Sequence changes in an antibody Fv directed at a Bacillaceae carrier domain-containing protein

The target was a carrier domain-containing protein from Bacillaceae: MTFDQFRQLIADISHAPIEAIQEHSSFRDDIGIDSLQMVNLLVAVAEKTGVSLGNLTDSDDYVSPGNLYYALFGGN

The starting Fv, with its heavy (HC) and light (LC) chains each numbered sequentially, was: VH: QVQLVESGGNVVQPGRSLRLSCTASGFTFGFNLFHWVRQAPDKGLEWVAIIRNNGFLIFYADSVKGRFTISRDNSKDTLYLQMNSLRAEDTAVYYCAKSDPYRGLGPSMDVWGQGTTVTVSS VL: DIQMTQSPSTLSASVGDRVTITCRASQSVDDYFAWYQQKPGKAPKLLIYKASSLLSGVPSRFSGSGSGTEFTLTISGLQPDDFATYYCQQLYSSATFGQGTKVEIK

Predicted starting complex, target first:
Amino acid sequence: MTFDQFRQLIADISHAPIEAIQEHSSFRDDIGIDSLQMVNLLVAVAEKTGVSLGNLTDSDDYVSPGNLYYALFGGN
Amino acid sequence: QVQLVESGGNVVQPGRSLRLSCTASGFTFGFNLFHWVRQAPDKGLEWVAIIRNNGFLIFYADSVKGRFTISRDNSKDTLYLQMNSLRAEDTAVYYCAKSDPYRGLGPSMDVWGQGTTVTVSS
Amino acid sequence: DIQMTQSPSTLSASVGDRVTITCRASQSVDDYFAWYQQKPGKAPKLLIYKASSLLSGVPSRFSGSGSGTEFTLTISGLQPDDFATYYCQQLYSSATFGQGTKVEIK
């Protein structure tokens, strides 16, 4: 999954405009994702890619799309 | 066998506090989502709060925000609901429930406890 | 919060009937949607997840359909065991439930 595909998935889940979804955007303050929407995003990513969610052990992973993308795919 | 057991329900006066517990048995209290859901007498279900098993992703219904705190103790496989400033409208059976988002069910609540009863009356 | 409006509030039906329960959301919840059954004095039981997926062990006479703002639960060939209250729930944001539909055996 590319970062642009990931951004589109965040837009689909959050109903936020794609322009608000940038590498350093805050999930909470810029995009407006709540905890249940975050769960739904993580489930959708795992269903599409088979990536493990077990590595999401740091609160910083949930701050921005860049952080989350790296935590999910960056250790390959 | 997977089971959730609530405890701590009681009769209390308005303005008082109460702490509910939910103990998991038959599985580890590992990587799951936990919810509190309540049901007032002769009424429908009302979602109250969610927590991810690692303590992140906490969220509350507006009706309890600022008064209730969800938390957990991994060493005891136990979920808590601290209820402060209780009101008559908090009178309900309180259920804990579990979701397993990795098994394709998403946040749907597939395991429920039997409930514990909270009565707030003067 | 997203309001979930269930209809009807109560319905009476006979064994063998086809029963349909409707739930409407105040905004799109996509397919983040579930149906539950609750019998008197018991905890709720999950029937349908992701709007239309039947949980393993639930009888095939139960089916769910819909997406976005309008959802239905259908019971084809109502059985005595199906006397219960049914709740819809959106799982998009804040996890709100509908008010419930009580199914009474006529």

All structures and binding effects described here, however plausible, were computed rather than measured.

Step 1. Changing HC Leu57 to Gln and HC Gly104 to Ala left the starting sequence much the better predicted binder, so it remained the parent sequence. In CDR-H2, Leu57 had packed against target Met38, while Gly104 in CDR-H3 had only grazed target Glu47. The variant could not be placed reliably. A polar amide may have suited the methionine poorly, but neither change was tested alone.

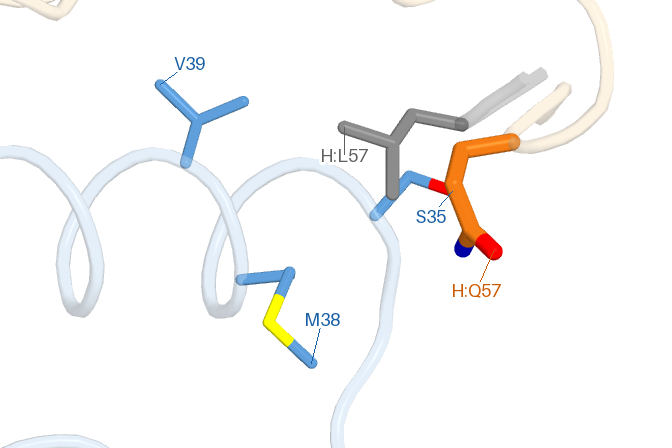
HC Leu57 to Gln, laid onto the parent pose near target Ser35, Met38 and Val39, with the old side chain gray, the new one orange and target residues blue. Each close-up shows one of several predicted models, with close polar atoms joined by dashes; the discussion ignores those that don't recur across predictions.

Step 2. HC Phe31 to Leu with LC Asp30 to Glu amounted to a downgrade in predicted binding. Phe31 in CDR-H1 had rested on target Leu53, and Asp30 in CDR-L1 had hydrogen-bonded to target His15. Both changes were conservative, suggesting that shape or reach mattered at one site or both, but no dependable pose emerged to show how.

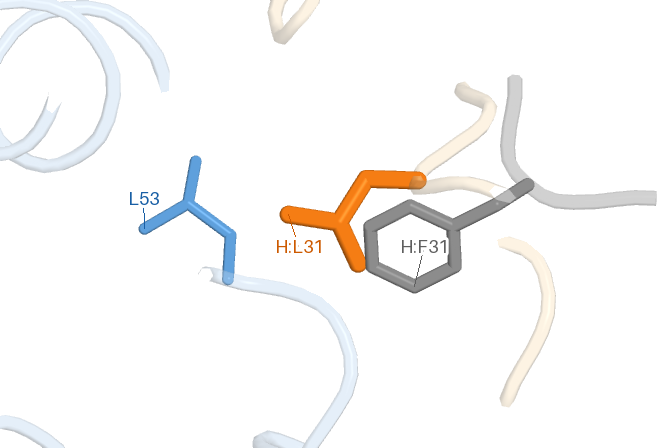
HC Phe31 to Leu beside target Leu53.

Step 3. For LC Lys50 to Arg and LC Ser94 to Asn, the prediction was that binding roughly held. Arginine preserved the CDR-L2 salt bridge to target Glu47, and position 94 in CDR-L3 stayed at the margin of target Asp34 and Leu36. Neither change was carried forward.

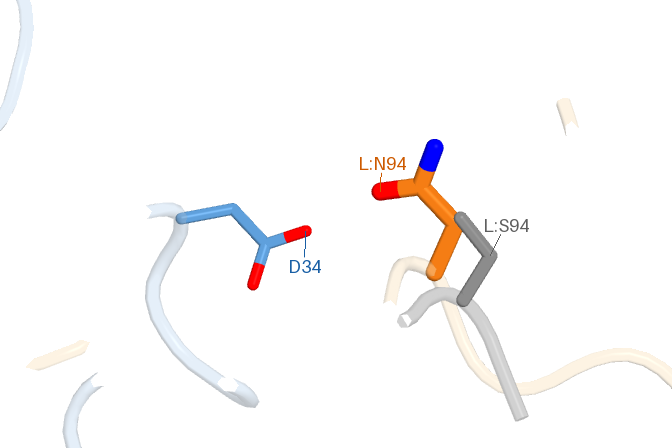
LC Ser94 to Asn beside target Asp34.

Step 4. With HC Ile50 changed to Thr and HC Gly106 to Asn, the design was predicted to bind far less well than the parent sequence. Ile50 in CDR-H2 had only brushed target Leu36, and Gly106 in CDR-H3 had lacked any consistent contact. These sparse contacts did not explain the loss, and the variant's placement was uncertain.

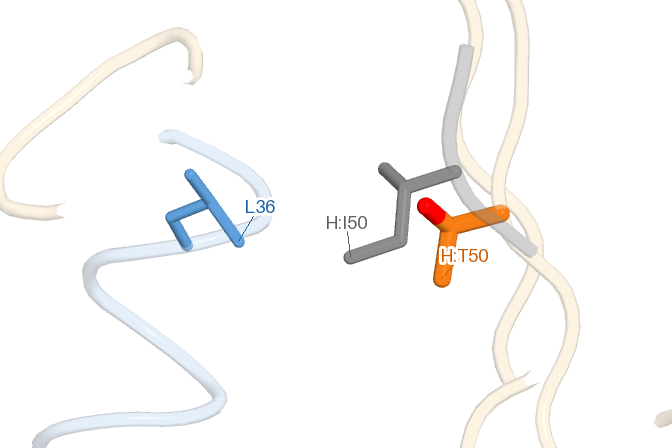
HC Ile50 to Thr beside target Leu36.

Step 5. HC Arg52 to Phe was an upgrade to modelled binding and entered the parent sequence. The CDR-H2 arginine had hydrogen-bonded to target Tyr62 and the backbone of target Leu56. Phenylalanine instead lay against target Val39, Leu42 and Leu53, and HC Asn53, Phe56 and Leu57 gained contacts nearby. Covering this hydrophobic patch apparently outweighed the lost polar bonds and the loss of contacts elsewhere with target Ser14 and Leu36.

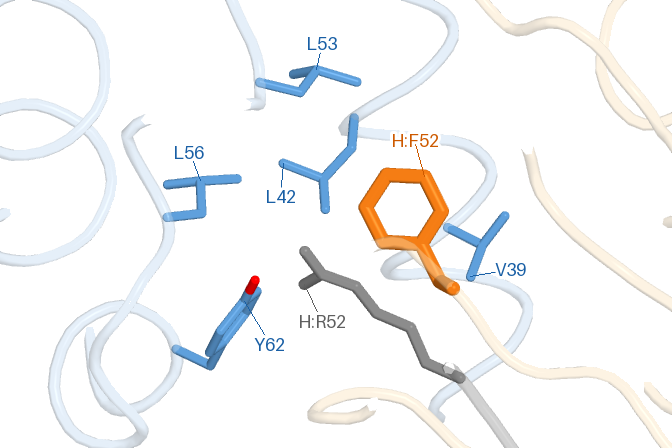
HC Arg52 to Phe among target Val39, Leu42, Leu53, Leu56 and Tyr62.

Step 6. When HC Phe56 was changed to Leu and LC Ser93 to Thr, predicted binding improved, and both were kept. The smaller CDR-H2 side chain retained target Thr57 and Asp58 but released Ser59 and Tyr62, while CDR-L3 lost a hydrogen bond to target Asp34. HC Asn54 now bonded to target Tyr62, and HC Ile50 and Phe59 packed against target Leu36 and Val39, respectively. The benefit may have come from this resettling, although neither change could be credited alone.

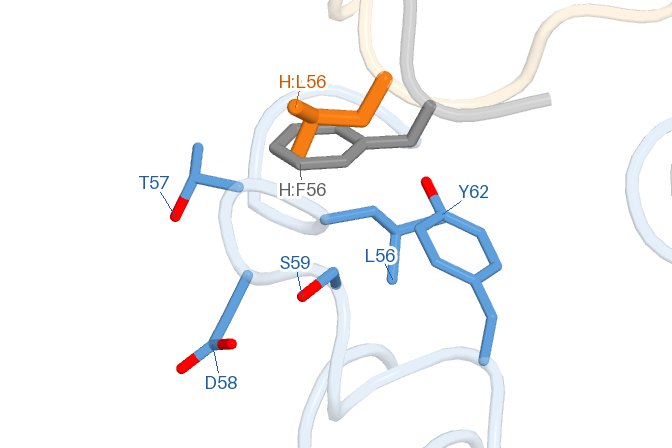
HC Phe56 to Leu near target Thr57, Asp58, Ser59 and Tyr62.

Step 7. Had LC Tyr32 to Asp been adopted, it would have displaced a better predicted binder. The CDR-L1 ring had packed against target Asn40, which aspartate scarcely reached. Both the LC Lys50 salt bridge and the HC Gly106 backbone bond to target Glu47 also disappeared. Lost bulk probably mattered, and the new negative charge may have competed for the lysine.

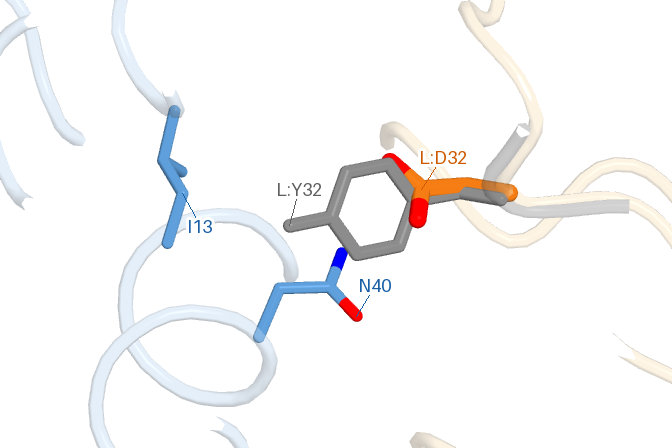
LC Tyr32 to Asp near target Ile13 and Asn40.

Step 8. HC Asn53 to Trp with LC Leu91 to His represented a severe downgrade in computed binding. Tryptophan in CDR-H2 still met target Leu53, and histidine in CDR-L3 kept the backbone bond to target Asn40 while adding another hydrogen bond to it. However, HC Ile50, Phe59 and Pro101 lost their packing against target Leu36, Val39 and Val43, suggesting that one or both new rings disturbed the fit along that helix.

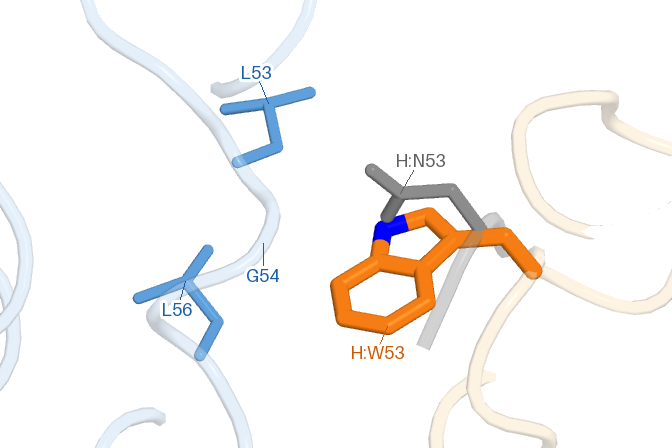
HC Asn53 to Trp near target Leu53, Gly54 and Leu56.

Step 9. The predicted consequence of LC Ala95 to Leu was that binding worsened. The larger CDR-L3 side chain packed against target Leu36, which alanine had hardly touched, but HC Ile50 lost its own contact with that residue. The leucine seemed to displace a better partner.

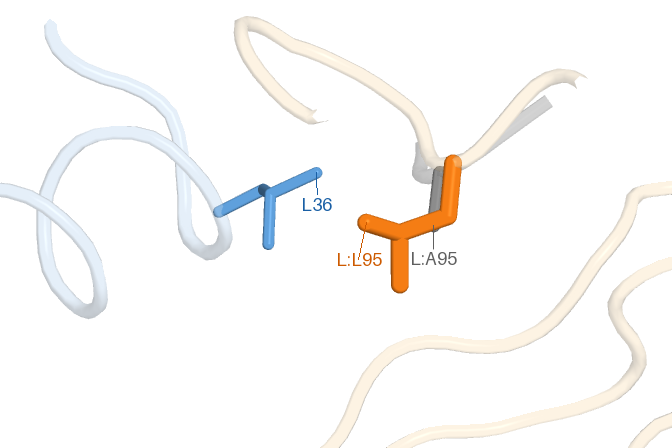
LC Ala95 to Leu beside target Leu36.

Step 10. Changing HC Leu56 to Met and LC Asp30 to Glu left the parent sequence far ahead in predicted binding. Methionine reached target Ser59 and Tyr62, much as phenylalanine had, and glutamate still bonded to target His15. The contacts gained in step 6 by HC Ile50, Asn54 and Phe59 were lost. This reversion may have been costly, though the glutamate had also featured in unfavorable step 2.

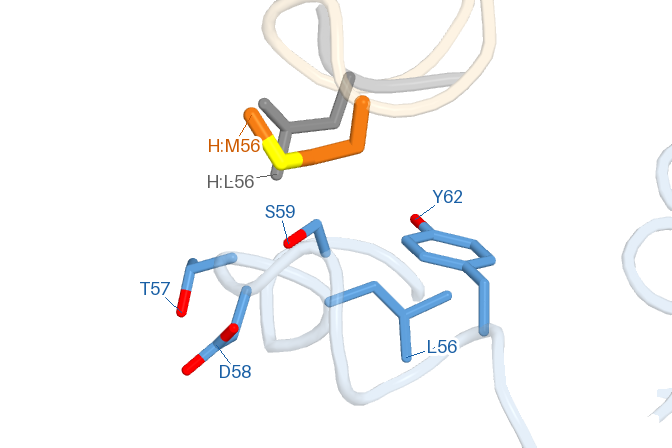
HC Leu56 to Met near target Thr57, Asp58, Ser59 and Tyr62.

Step 11. HC Leu105 to Val with LC Tyr92 to Glu was a large setback for expected affinity. Position 105 in CDR-H3 remained peripheral to target Glu47. Tyr92 in CDR-L3 had bonded to target His15, Gln37 and the Ile13 backbone, whereas glutamate kept only the His15 bond, and LC Asp30 lost its own bond to that histidine. Loss of this network was the likelier cause, although it was not isolated.

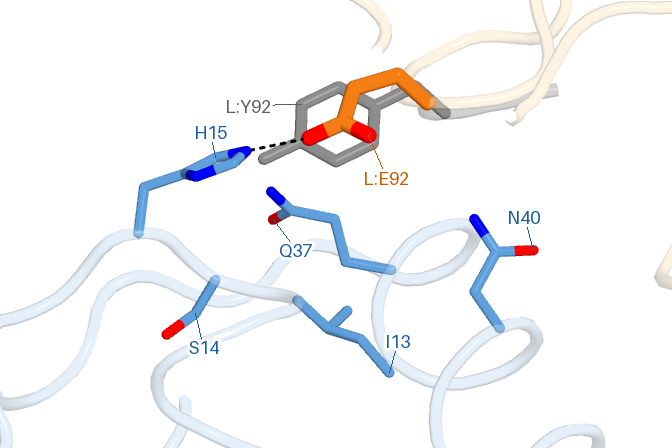
LC Tyr92 to Glu among target Ile13, His15, Gln37 and Asn40.

Step 12. For HC Gly106 to Asn and LC Asp30 to Val, the modelled result was much weaker binding. Asparagine forfeited the glycine's backbone bond to target Glu47, and the valine side chain could not hydrogen-bond to target His15. LC Tyr92 also lost its bond to target Gln37. Polar contacts thus weakened at both ends of the site, and either change could have been responsible.

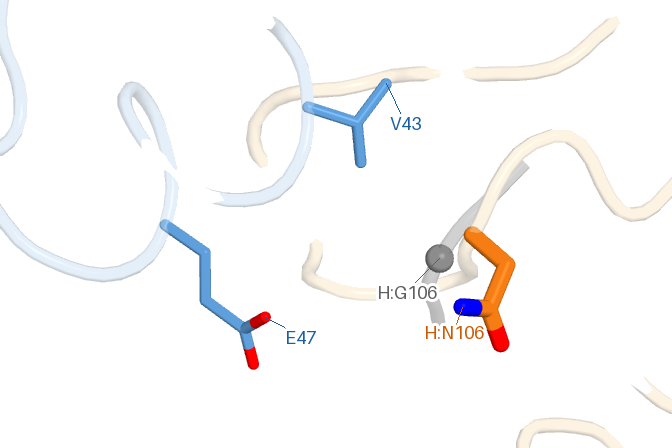
HC Gly106 to Asn near target Val43 and Glu47.

Step 13. With HC Gly104 changed to Asn and LC Tyr32 to Leu, the design fell short of the parent sequence in predicted binding. Position 104 still only skirted target Glu47, and leucine maintained packing against target Asn40, so the local contacts explained little. Farther away, HC Ile50 lost its packing with target Leu36 and HC Tyr102 with target Gly50, possibly reflecting a shifted fit.

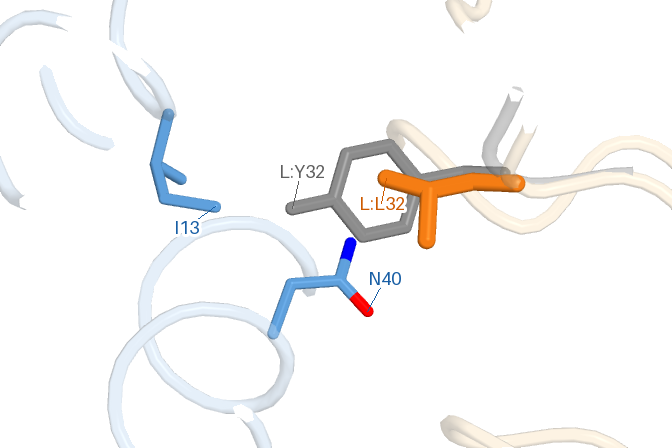
LC Tyr32 to Leu near target Ile13 and Asn40.

Step 14. HC Asn53 to Asp counted as a downgrade to predicted binding. Asparagine had packed against target Leu53, but the similarly sized aspartate made only glancing contact with target Leu53 and Gly54. HC Leu33 also replaced HC Phe59 against target Val39. A charged group was probably harder to accommodate beside this nonpolar surface than a neutral amide.

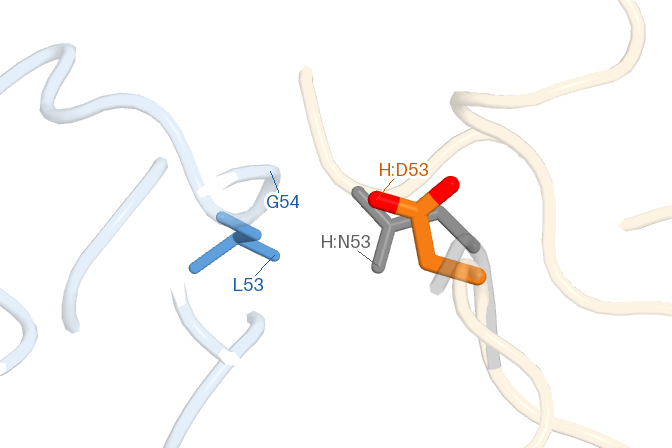
HC Asn53 to Asp near target Leu53 and Gly54.

Step 15. When HC Ile50 was changed to Pro, computed binding worsened. Isoleucine had by now covered target Leu36 and Val39, whereas proline made no lasting contact, and HC Phe59, Tyr102 and Gly106 lost interactions as well. Proline may have distorted the start of CDR-H2. The result agreed with step 4 in suggesting a need for a substantial aliphatic side chain here.

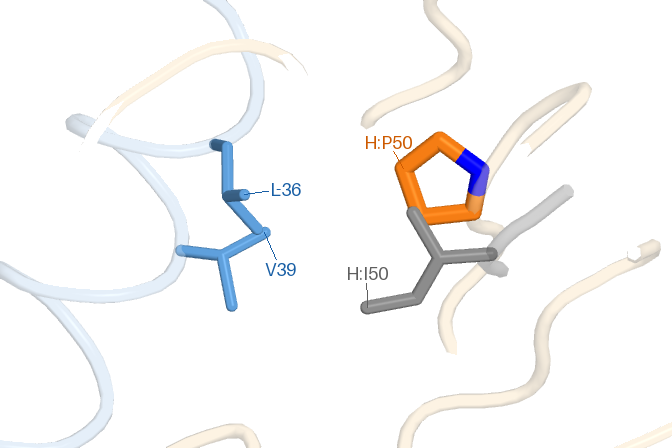
HC Ile50 to Pro near target Leu36 and Val39.

Step 16. Once HC Phe59 was changed to Tyr and HC Pro107 to Ile, the parent sequence was outperformed in predicted binding, and both changes were carried forward. In CDR-H2, tyrosine kept the packing against target Ser35 and Val39, extended it to Leu36 and bonded to the Ser35 backbone, presumably through its hydroxyl. In CDR-H3, isoleucine packed against target Leu36 and Val43, where proline had merely skimmed Asn40 and Val43. Both plausibly improved coverage of the helix, but their contributions were not separated.

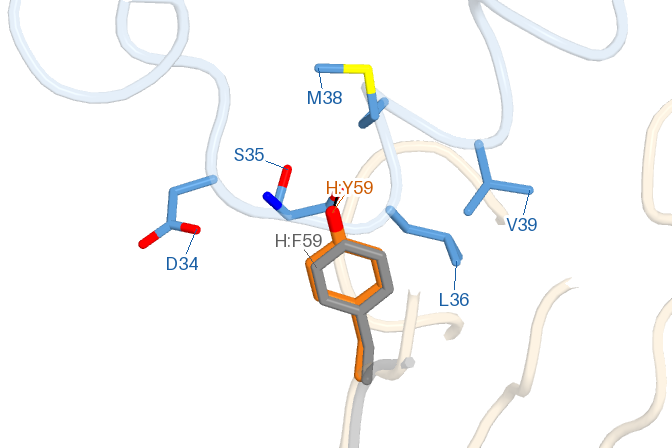
HC Phe59 to Tyr among target Asp34, Ser35, Leu36, Met38 and Val39.

Step 17. HC Gly106 to Tyr with LC Tyr92 to Met was a setback for modelled binding. The backbone bonds from HC positions 105 and 106 to target Glu47 vanished, as did HC Ile107's packing against target Val43. Methionine made none of the hydrogen bonds that LC Tyr92 had formed with target Ile13, His15, Gln37 and Asn40. Together with step 12, this suggested that glycine allowed CDR-H3 to present its backbone to target Glu47.

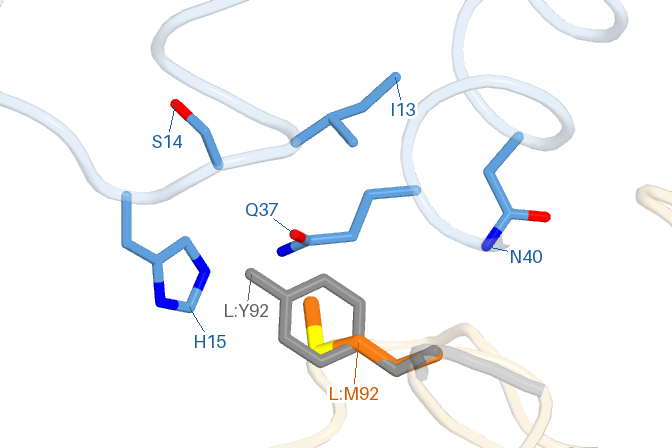
LC Tyr92 to Met among target Ile13, His15, Gln37 and Asn40.

Step 18. The predicted consequence of HC Leu57 to Trp and HC Tyr102 to Phe was far poorer binding. Tryptophan added target Ser35 and Val39 to the leucine's contacts with target Met38 and Tyr62. In CDR-H3, Tyr102 had rested on target Ala46 and bonded to the backbones of target Val51 and Leu53, but phenylalanine held no stable contact. The hydroxyl may have anchored the loop, although crowding by tryptophan could not be excluded.

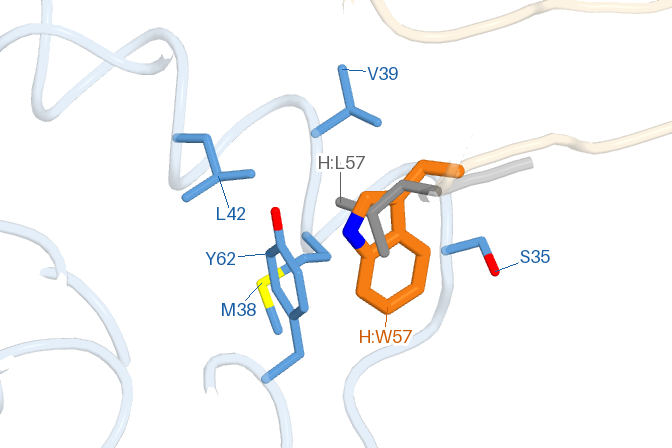
HC Leu57 to Trp among target Ser35, Met38, Val39, Leu42 and Tyr62.

The best design came from step 16 and combined HC Arg52 to Phe, Phe56 to Leu, Phe59 to Tyr and Pro107 to Ile with LC Ser93 to Thr. It had a confidently modelled interface and was predicted to bind far better than the starting Fv.

Its sequence was: VH: QVQLVESGGNVVQPGRSLRLSCTASGFTFGFNLFHWVRQAPDKGLEWVAIIFNNGLLIYYADSVKGRFTISRDNSKDTLYLQMNSLRAEDTAVYYCAKSDPYRGLGISMDVWGQGTTVTVSS VL: DIQMTQSPSTLSASVGDRVTITCRASQSVDDYFAWYQQKPGKAPKLLIYKASSLLSGVPSRFSGSGSGTEFTLTISGLQPDDFATYYCQQLYTSATFGQGTKVEIK

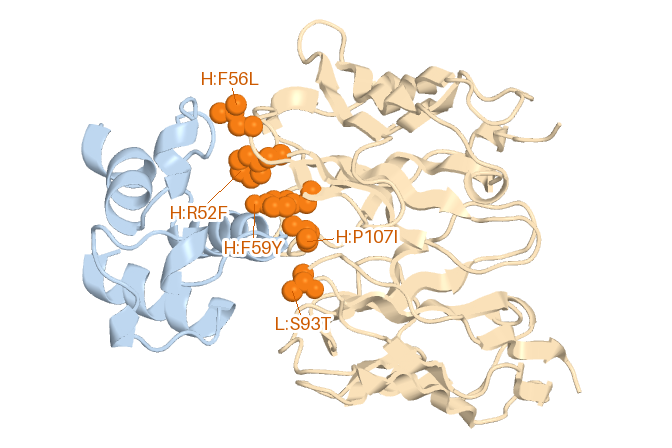
The final complex, with the target pale blue, the binder pale orange and side chains differing from the start as orange spheres.

Overall, the predictions favored close hydrophobic coverage of target Leu36, Val39, Leu42, Val43 and Leu53. The clearest case was phenylalanine at HC 52, the only gain traced to a single change. Around it, the favored design placed isoleucines at HC 50 and 107, a tyrosine at HC 59 that both packed and hydrogen-bonded, and leucines at HC 56 and 57 beside target Tyr62.

They also favored keeping the surrounding polar contacts, although most of this evidence came from paired changes. LC Asp30 and Tyr92 engaged target His15, with the tyrosine also reaching target Ile13 and Gln37, while the LC Tyr32 ring and Leu91 backbone met target Asn40. HC Asn54 and Tyr102 bonded to the target's loop backbone. Target Glu47 was served by the backbone around HC Gly106 and by a positive charge at LC 50, either lysine or arginine.

The predictions disfavored new negative charges at HC 53 or LC 32, proline at HC 50, leucine at LC 95, and variants that replaced HC Gly106, HC Tyr102 or LC Tyr92. Extra local contact from a larger side chain was not enough, and the models preferred designs that kept the packing along the target helix intact.